The target is a bacterial TorD-like protein. The site is largely helical: it runs from the N-terminus along the first helix and takes in neighbouring helices, with a mix of polar side chains and hydrophobic patches. The binder is a 122-residue nanobody. Every structure and binding outcome here comes from computation, and none has been measured.

Target sequence: MNAKNRAQMYAFLSKMFATALDEKLIKELQSDQAILELVMEEHKEWFETTPLLELEEALNVDFNSLFVMHSLPIESSILEDKEEVLVGLQNPVMQFYFEHGYELTLSKSELLAPDHLSFECAFMQNLILKKEMDAQRAFLQKHLLNWAPIYLLSMMEMAQTPFYKGLCTLGAEFIIADYEGLC

Starting nanobody: QVQLQESGGGLVQAGGSLRLSCAASGTLSLFDIMGWYRQAPGKEREFVATIIFEPIINYADSVKGRFTISRDNAKNTVYLQMNSLKPEDTAVYYCAVQKFLGRRRLDDPDYWGQGTQVTVSS

Folding the sequences together gives this model.
């Protein structure tokens, strides 16, 4: 996969895992064949034809059940079972972010921590566009690869919608394949 | 197919501002990359800014803090607000689109506009 496609995939994952989908985004996704084919080819008709209120409810219930109530997609919560999330330079990923000029503002974000899946994916996207190849390998090896694929495969098994089942599968497979392509 | 039309270029004095617009016709995906590139006389075309989806935005170091890219999906339009302009910003500015998971590489967008001239006088 070329660098442009890698950056687009990380941007996509960052956006999709950041928050539950709002009505505006769901409408835009209903007409985006490239995204629907990527996430749920066999079930895209469900997404395209389900009435908007029913679709939004199903997606929001699934998102909240998986990524809010069951297990937050936060590296330190998954790997270290910590109840308190570190912010600032005390969090290991914040040192990576600082060293590469990546700015993060948690006070304006619904993401609970700097090592949330959405931020780690956005950081990978940033490194790819800046052509920081050594940093890409190091961040995947030390951080994103260590927890995200296993977490996502667990969420895939519990997902109730074709959208989040497909998204979790795609995310896990992509992150593994991306690291292998860098080695 | 996508066609791109830039507007908003012109002559401006150093320290001034311009806003470039690029209207896209055709079908865009939410995760297509839209961007601005520029080419000064005798130089290679260079990256200025790209946007996928806010806050996923990237700027060249030479324009950070002075230029702001934004995207209006309802209008299929990308904007470049250029503030604190310098003579070295003088170039033809091109709008470009890179299709979501298309075959082309980062430095070879799928679609280009015809360009709009920006001239910054001292």

Residues are numbered sequentially along each chain, not by an antibody scheme. At the start, the nanobody's CDR1 lies against the target's Phe12 and Ile35, CDR2 reaches Ala11, Lys15 and Gln125, and CDR3 follows the stretch from Asn2 to Met9. Each variant is built on the current lead, the best design so far, and compared with it.

## L101V and R104Q

In CDR3, Leu101 packs against the target's Asn5, Met9 and Leu38, while its backbone hydrogen-bonds to Gln8. Arg104 makes a backbone hydrogen bond to the target's Asn2. Is the L101V/R104Q variant predicted to bind worse?

Yes, much worse. No reliable complex emerges, so there are no new contacts to read. Valine may be too short to replace leucine, but either edit could be responsible.

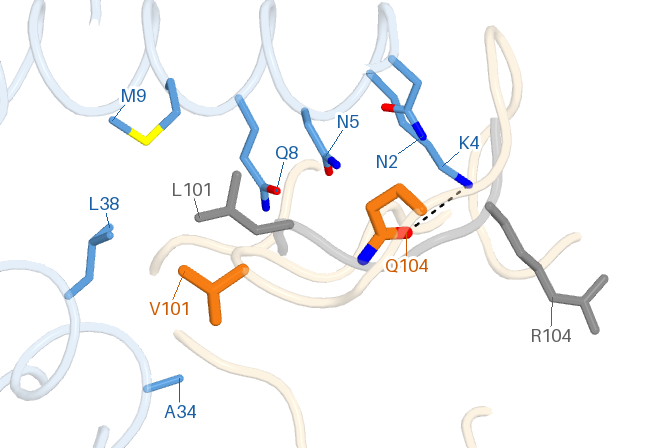
L101V and R104Q by the target's Asn2, Asn5, Met9 and Leu38, with old side chains gray, new ones orange and target residues blue. In every panel, a dashed line is a polar contact in that particular model; the text goes by what most predictions agree on, which may be fewer bonds.

## R105D

Arg105 in CDR3 only grazes the target's Asn2 and Lys4. What's the verdict on R105D?

Very favourable: predicted binding improves greatly, and this becomes the current lead. Asp105 rests against Asn2 and hydrogen-bonds to the backbone of Ala3 and Lys4. The binder's Leu106 also gains Ala3, and its Asp107 forms a salt bridge with the target's Lys131. The aspartate probably caps the first helix, whose opening turn has free backbone NH groups that suit a short, negative side chain.

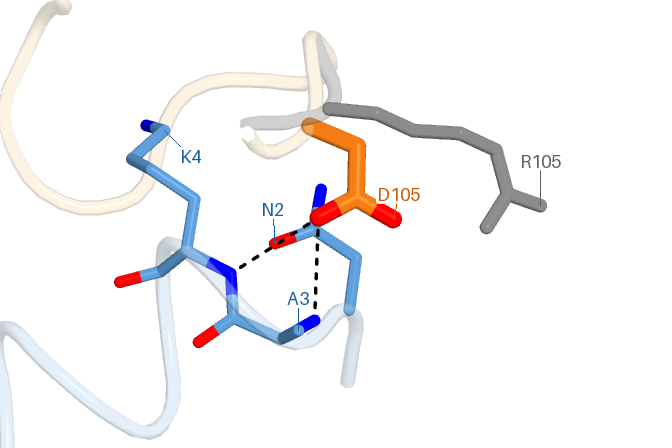
R105D beside the target's Asn2, Ala3 and Lys4.

## L101G and G102A

Leu101 still contacts the target's Asn5, Gln8, Met9 and Leu38, and its neighbour Gly102 makes a backbone hydrogen bond to Asn5. Would L101G with G102A be considered affinity-maturing?

No, predicted affinity erodes badly. Gly101 has only a backbone bond to Asn5, and Ala102 bonds to Asn2 and Lys4. In CDR1, Phe31 loses the target's Ala11 and Lys15. Lost leucine packing is a plausible cause, though moving the glycine may also reshape the loop.

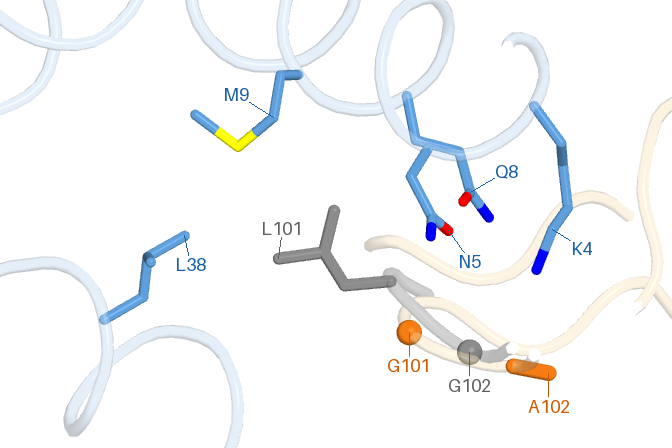
L101G and G102A near the target's Asn5, Gln8, Met9 and Leu38.

## K99E and L101Y

Lys99 in CDR3 hydrogen-bonds through its backbone to the target's Lys4 and Gln8, and Leu101 lies against Asn5, Met9 and Leu38. Should we expect the K99E/L101Y variant to bind worse?

Yes, far worse. Glu99 keeps only the Lys4 bond. Tyr101 reaches instead to the target's Ala34 and the backbone of Ile35, while the binder's Leu30 loses Leu29, Asp32 and Ile35. The ring may be crowding CDR1, but the charge reversal could matter too.

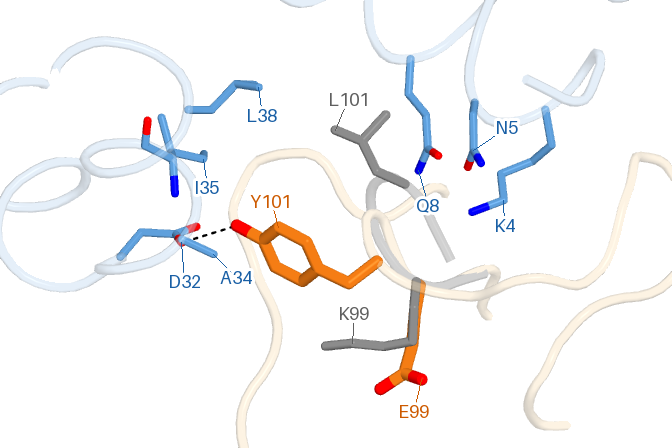
K99E and L101Y with the target's Lys4, Gln8, Ala34 and Ile35.

## R104N

Arg104 holds the target's Asn2 through a backbone hydrogen bond. How does R104N come out?

Neutral. Predicted binding is about the same, and the current lead stays. Asn104 makes the same bond, which suggests that the arginine side chain adds little.

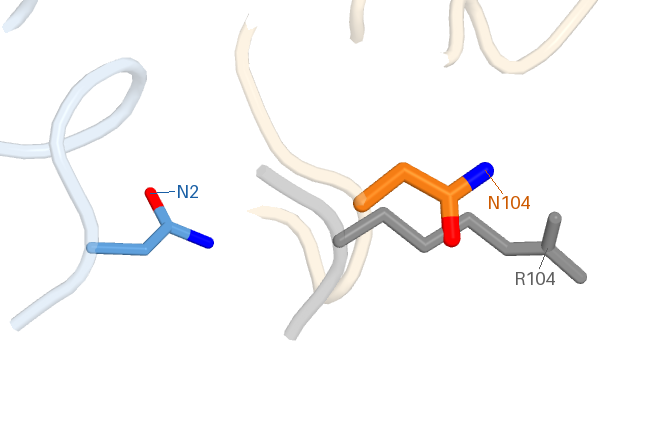
R104N next to the target's Asn2.

## L106Q

Leu106 in CDR3 packs against the target's Ala3 and Lys4. Does L106Q count as an affinity-maturing edit?

No, modelled affinity falls steeply. Gln106 makes only a backbone bond to Asn2, and the nanobody shifts, rearranging CDR1's contacts. A polar amide is probably a poor substitute for leucine against alanine's methyl group and lysine's hydrocarbon stem.

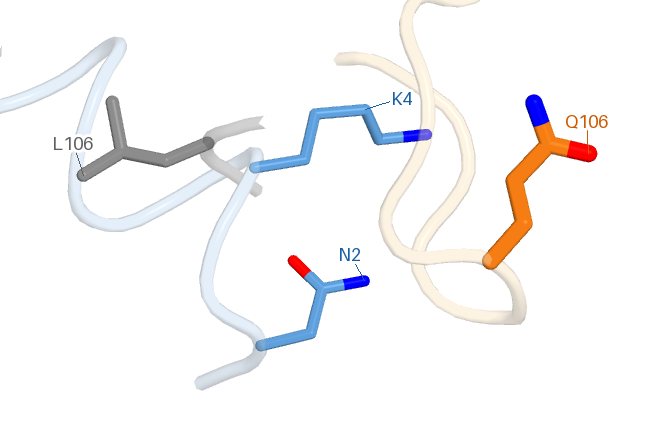
L106Q near the target's Asn2 and Lys4, with the old binder laid onto the new pose.

## R104Q and D105M

Arg104 bonds to the target's Asn2, and Asp105 to the backbone of Ala3 and Lys4. Is the R104Q/D105M variant going to bind worse in the prediction?

Yes, by a wide margin. Gln104 makes only glancing contact, and Met105 touches Asn2 without either of the aspartate's hydrogen bonds. Losing the helix cap is the likely cost, although R104Q may contribute.

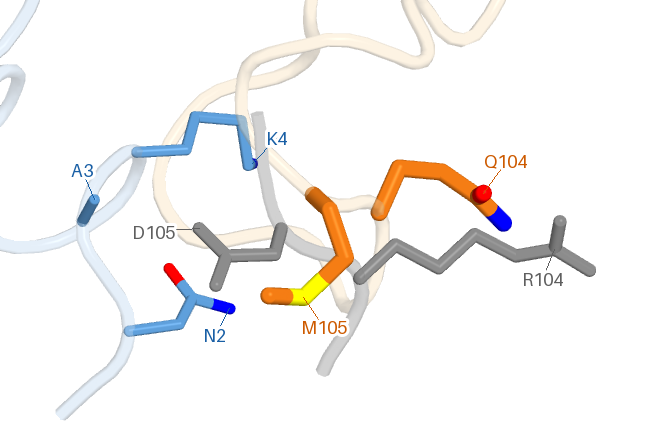
R104Q and D105M by the target's Asn2, Ala3 and Lys4.

## F31I and R104N

Phe31 in CDR1 packs against the target's Ala11, Phe12, Lys15, Met16 and Ile35, with a backbone bond to Gln8. Arg104 has its backbone bond to Asn2. What's the verdict on F31I with R104N?

Favourable: predicted binding improves, and both edits join the current lead. Ile31 keeps just Gln8, Phe12 and Ile35, while Asn104 adds a backbone bond to Lys4. The binder's Leu30 moves onto the target's Leu25, and framework Asn73 bonds to Glu28. Since R104N alone is neutral, F31I probably drives the gain, alone or in combination. Removing the ring may let the nanobody settle more comfortably.

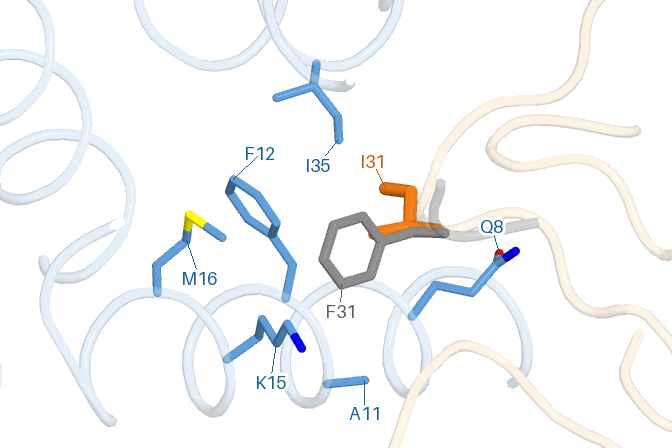
F31I among the target's Gln8, Ala11, Phe12, Lys15, Met16 and Ile35.

## K99S and D110Y

Two CDR3 residues now hold the target's Lys4: Lys99 by a backbone hydrogen bond and Asp110 by a salt bridge. Would K99S with D110Y mature affinity?

No, computed affinity drops sharply. The nanobody adopts a different pose, with Ser99 bonded to Gln8 and Tyr110 lying against Lys4. Tyrosine cannot pair with the lysine's charge, but with two edits and a new pose, the cause is uncertain.

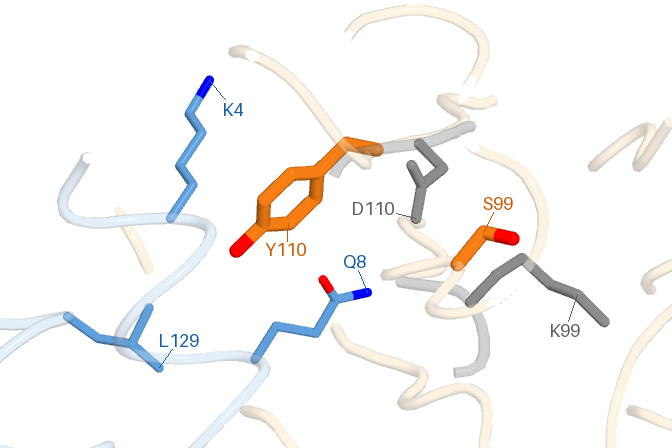
K99S and D110Y near the target's Lys4 and Gln8, with the old binder laid onto the new pose.

## F53S

Phe53 in CDR2 covers the target's Ala11 and Lys15. Is the F53S variant expected to bind worse?

Yes, much worse. Ser53 touches only Lys15. The binder's Ile52 picks up Ala11, but that apparently cannot replace a broad, nonpolar ring lying on the helix.

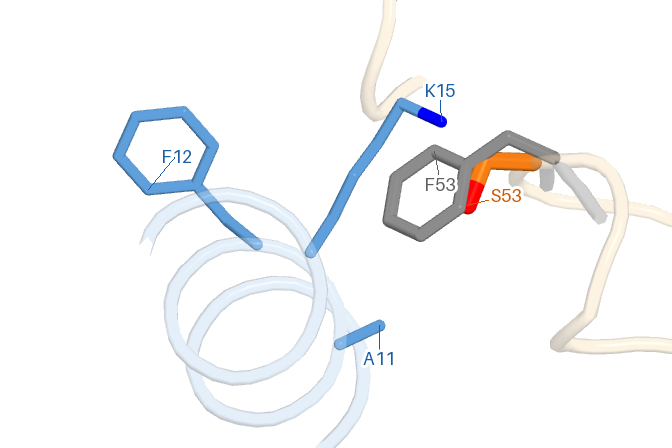
F53S beside the target's Ala11, Phe12 and Lys15.

## F53S and N58D

Phe53 again starts on the target's Ala11 and Lys15, while Asn58, also in CDR2, just brushes Leu129. How does F53S fare with N58D?

Unfavourably, with far weaker predicted binding. Ser53 again retains only Lys15, and Asp58 stays as peripheral as the asparagine. The missing ring seems sufficient to explain the loss, and N58D offers no evident rescue.

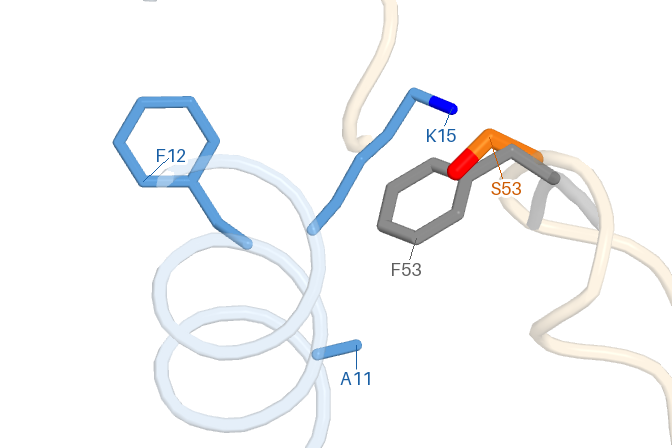
F53S, from the double variant, with the target's Ala11, Phe12 and Lys15.

## I56F

Ile56 in CDR2 packs against the target's Ala11 and Gln125. Would I56F be considered affinity-maturing?

Yes, predicted affinity rises, and this becomes the current lead. Phe56 keeps both contacts and adds Ser14 and Ala122. The small target side chains here probably leave room for a ring to span the two helices.

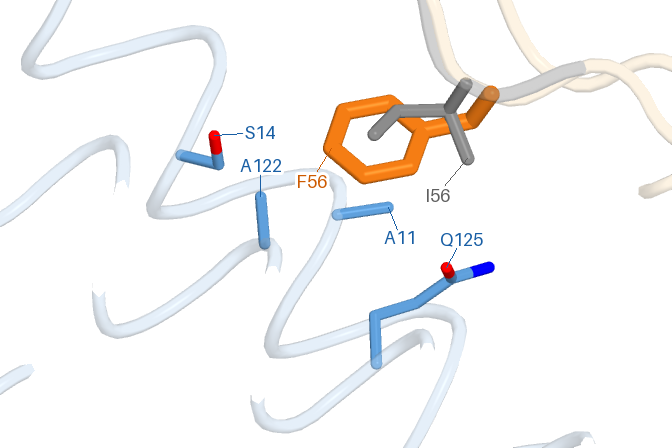
I56F among the target's Ala11, Ser14, Ala122 and Gln125.

## I31M

Ile31 touches the target's Phe12 and Ile35 and makes a backbone bond to Gln8. Is the I31M variant predicted to bind worse?

No, about equally, so the current lead stays. Met31 keeps those contacts and adds packing on Gln8 and Ala11, while the binder's Phe53 loses Ala11. The flexible chain seems to fit without any net benefit.

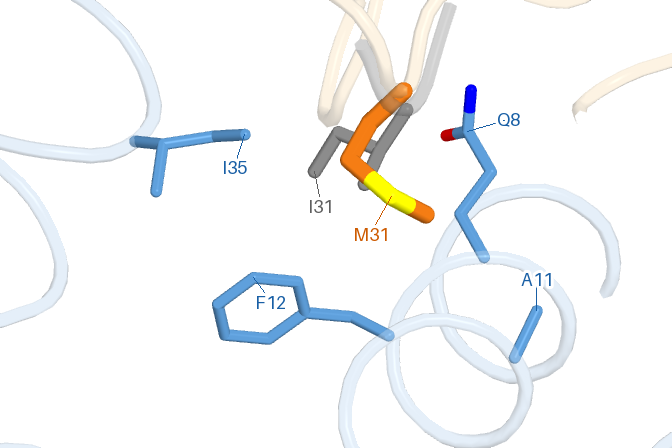
I31M with the target's Gln8, Ala11, Phe12 and Ile35.

## D32N and D105W

The binder's Asp32, in CDR1, scarcely reaches the target's Gln8. Asp105 rests on Asn2 and bonds to the backbone of Ala3 and Lys4. What's the verdict on D32N with D105W?

Strongly unfavourable: predicted binding is far weaker, with no dependable pose. Tryptophan is bulky and cannot accept the capping hydrogen bonds, making it the likelier culprit, though D32N is not tested alone.

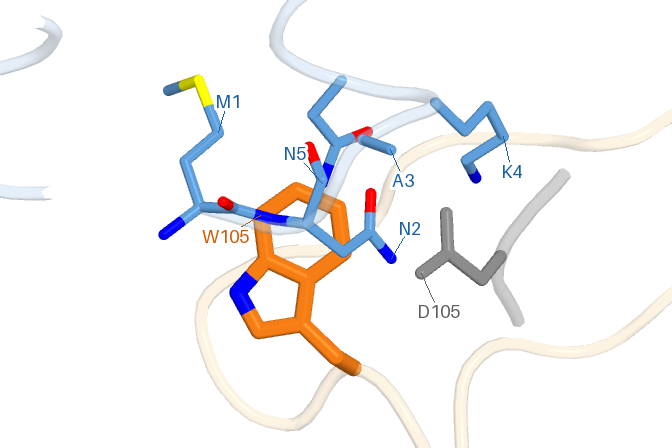
D105W by the target's Met1 to Asn5, with the variant laid onto the earlier design's pose.

## I31G

The current lead still has Ile31 against the target's Phe12 and Ile35, with its backbone bonded to Gln8. Is I31G an affinity-maturing edit?

No, modelled affinity stays roughly flat, and isoleucine is kept. Gly31 loses the packing but retains the Gln8 bond, and the binder's Phe100 picks up Ile35. With isoleucine, methionine and glycine performing alike, the earlier gain more likely reflects shedding phenylalanine than adding isoleucine.

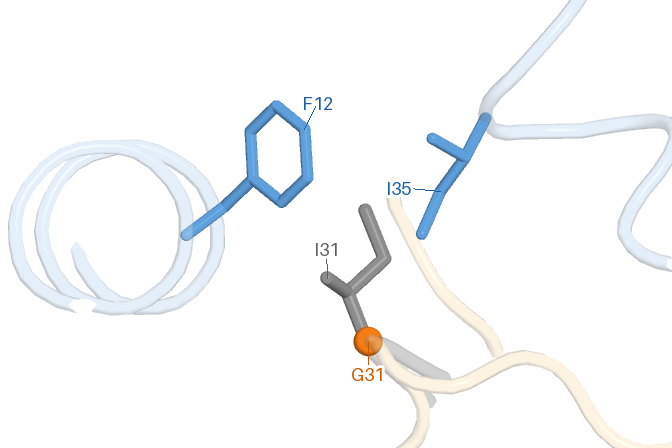
I31G near the target's Phe12 and Ile35.

## G102S

Gly102 now sits only loosely against the target's Asn2, Lys4 and Asn5. Should the G102S variant be expected to bind worse?

No, about the same, and the current lead stands. Ser102 hydrogen-bonds to Lys4 and, through its backbone, to Asn2 and Asn5. However, the binder's Asn104 and Asp110 both lose their hold on Lys4, so the gains and losses may cancel.

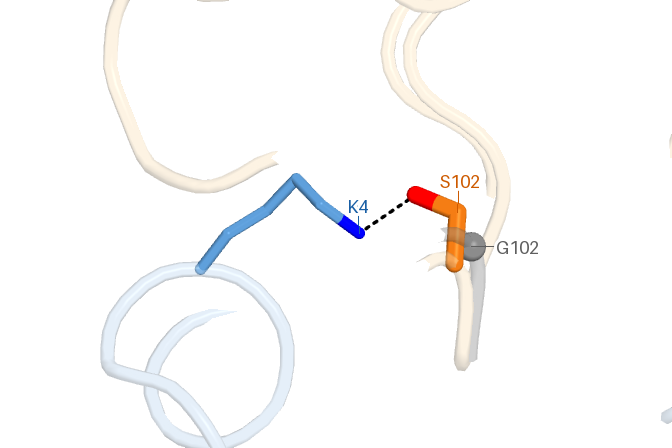
G102S beside the target's Lys4.

## G102S and R103S

Gly102 skims the target's Asn2, Lys4 and Asn5, and neighbouring Arg103 hardly touches Asn2. Where does G102S with R103S land?

It's neutral, with predicted binding essentially unchanged, and neither edit is kept. Ser102 makes the same trade around Lys4, and Ser103 adds a backbone bond to Asn2. The arginine side chain appears dispensable in this setting.

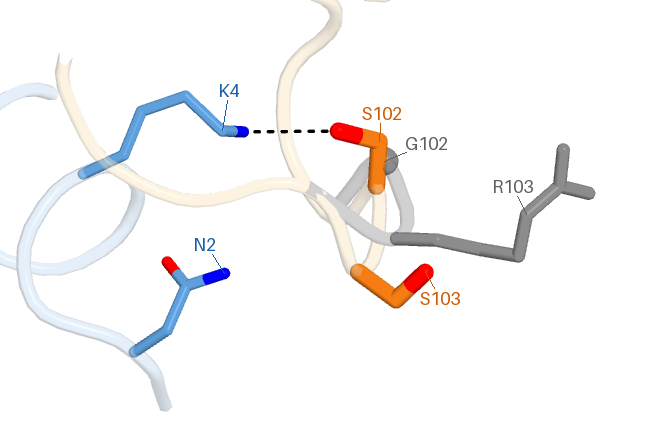
G102S and R103S by the target's Asn2 and Lys4.

## What this target wants

The best design overall is the I56F variant, which carries F31I, I56F, R104N and R105D. Its modelled interface is confident, and it is predicted to bind far better than the starting nanobody.

Final nanobody: QVQLQESGGGLVQAGGSLRLSCAASGTLSLIDIMGWYRQAPGKEREFVATIIFEPFINYADSVKGRFTISRDNAKNTVYLQMNSLKPEDTAVYYCAVQKFLGRNDLDDPDYWGQGTQVTVSS

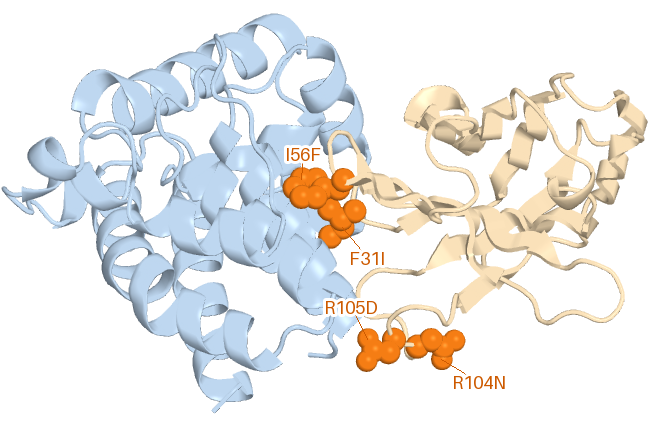
The final complex, with the target pale blue, the binder pale orange and side chains that differ from the start as orange spheres.

In CDR3, the predictions favour a short, acidic side chain at 105 to cap the target's first helix, and a hydrophobic leucine at 106 against Ala3 and Lys4. Asp107 and Asp110 supply salt bridges to the target's Lys131 and Lys4, while Phe100 covers Met9 and Leu38, though none of these three is tested alone.

In CDR2, they favour aromatic rings: Phe53 over the target's Ala11 and Lys15, and Phe56 reaching from Ala11 and Ser14 to Ala122 and Gln125. CDR1 position 31 keeps its backbone bond to Gln8 with every residue tried, and appears to prefer something less bulky than phenylalanine. Binder positions 102 and 103 tolerate serine, and 104 tolerates asparagine, all with no predicted gain in themselves.

The predictions argue most clearly against serine at 53 and glutamine at 106. They also discourage large nonpolar residues at 105 and replacing Lys99, Leu101 or Asp110, although that evidence comes only from paired edits.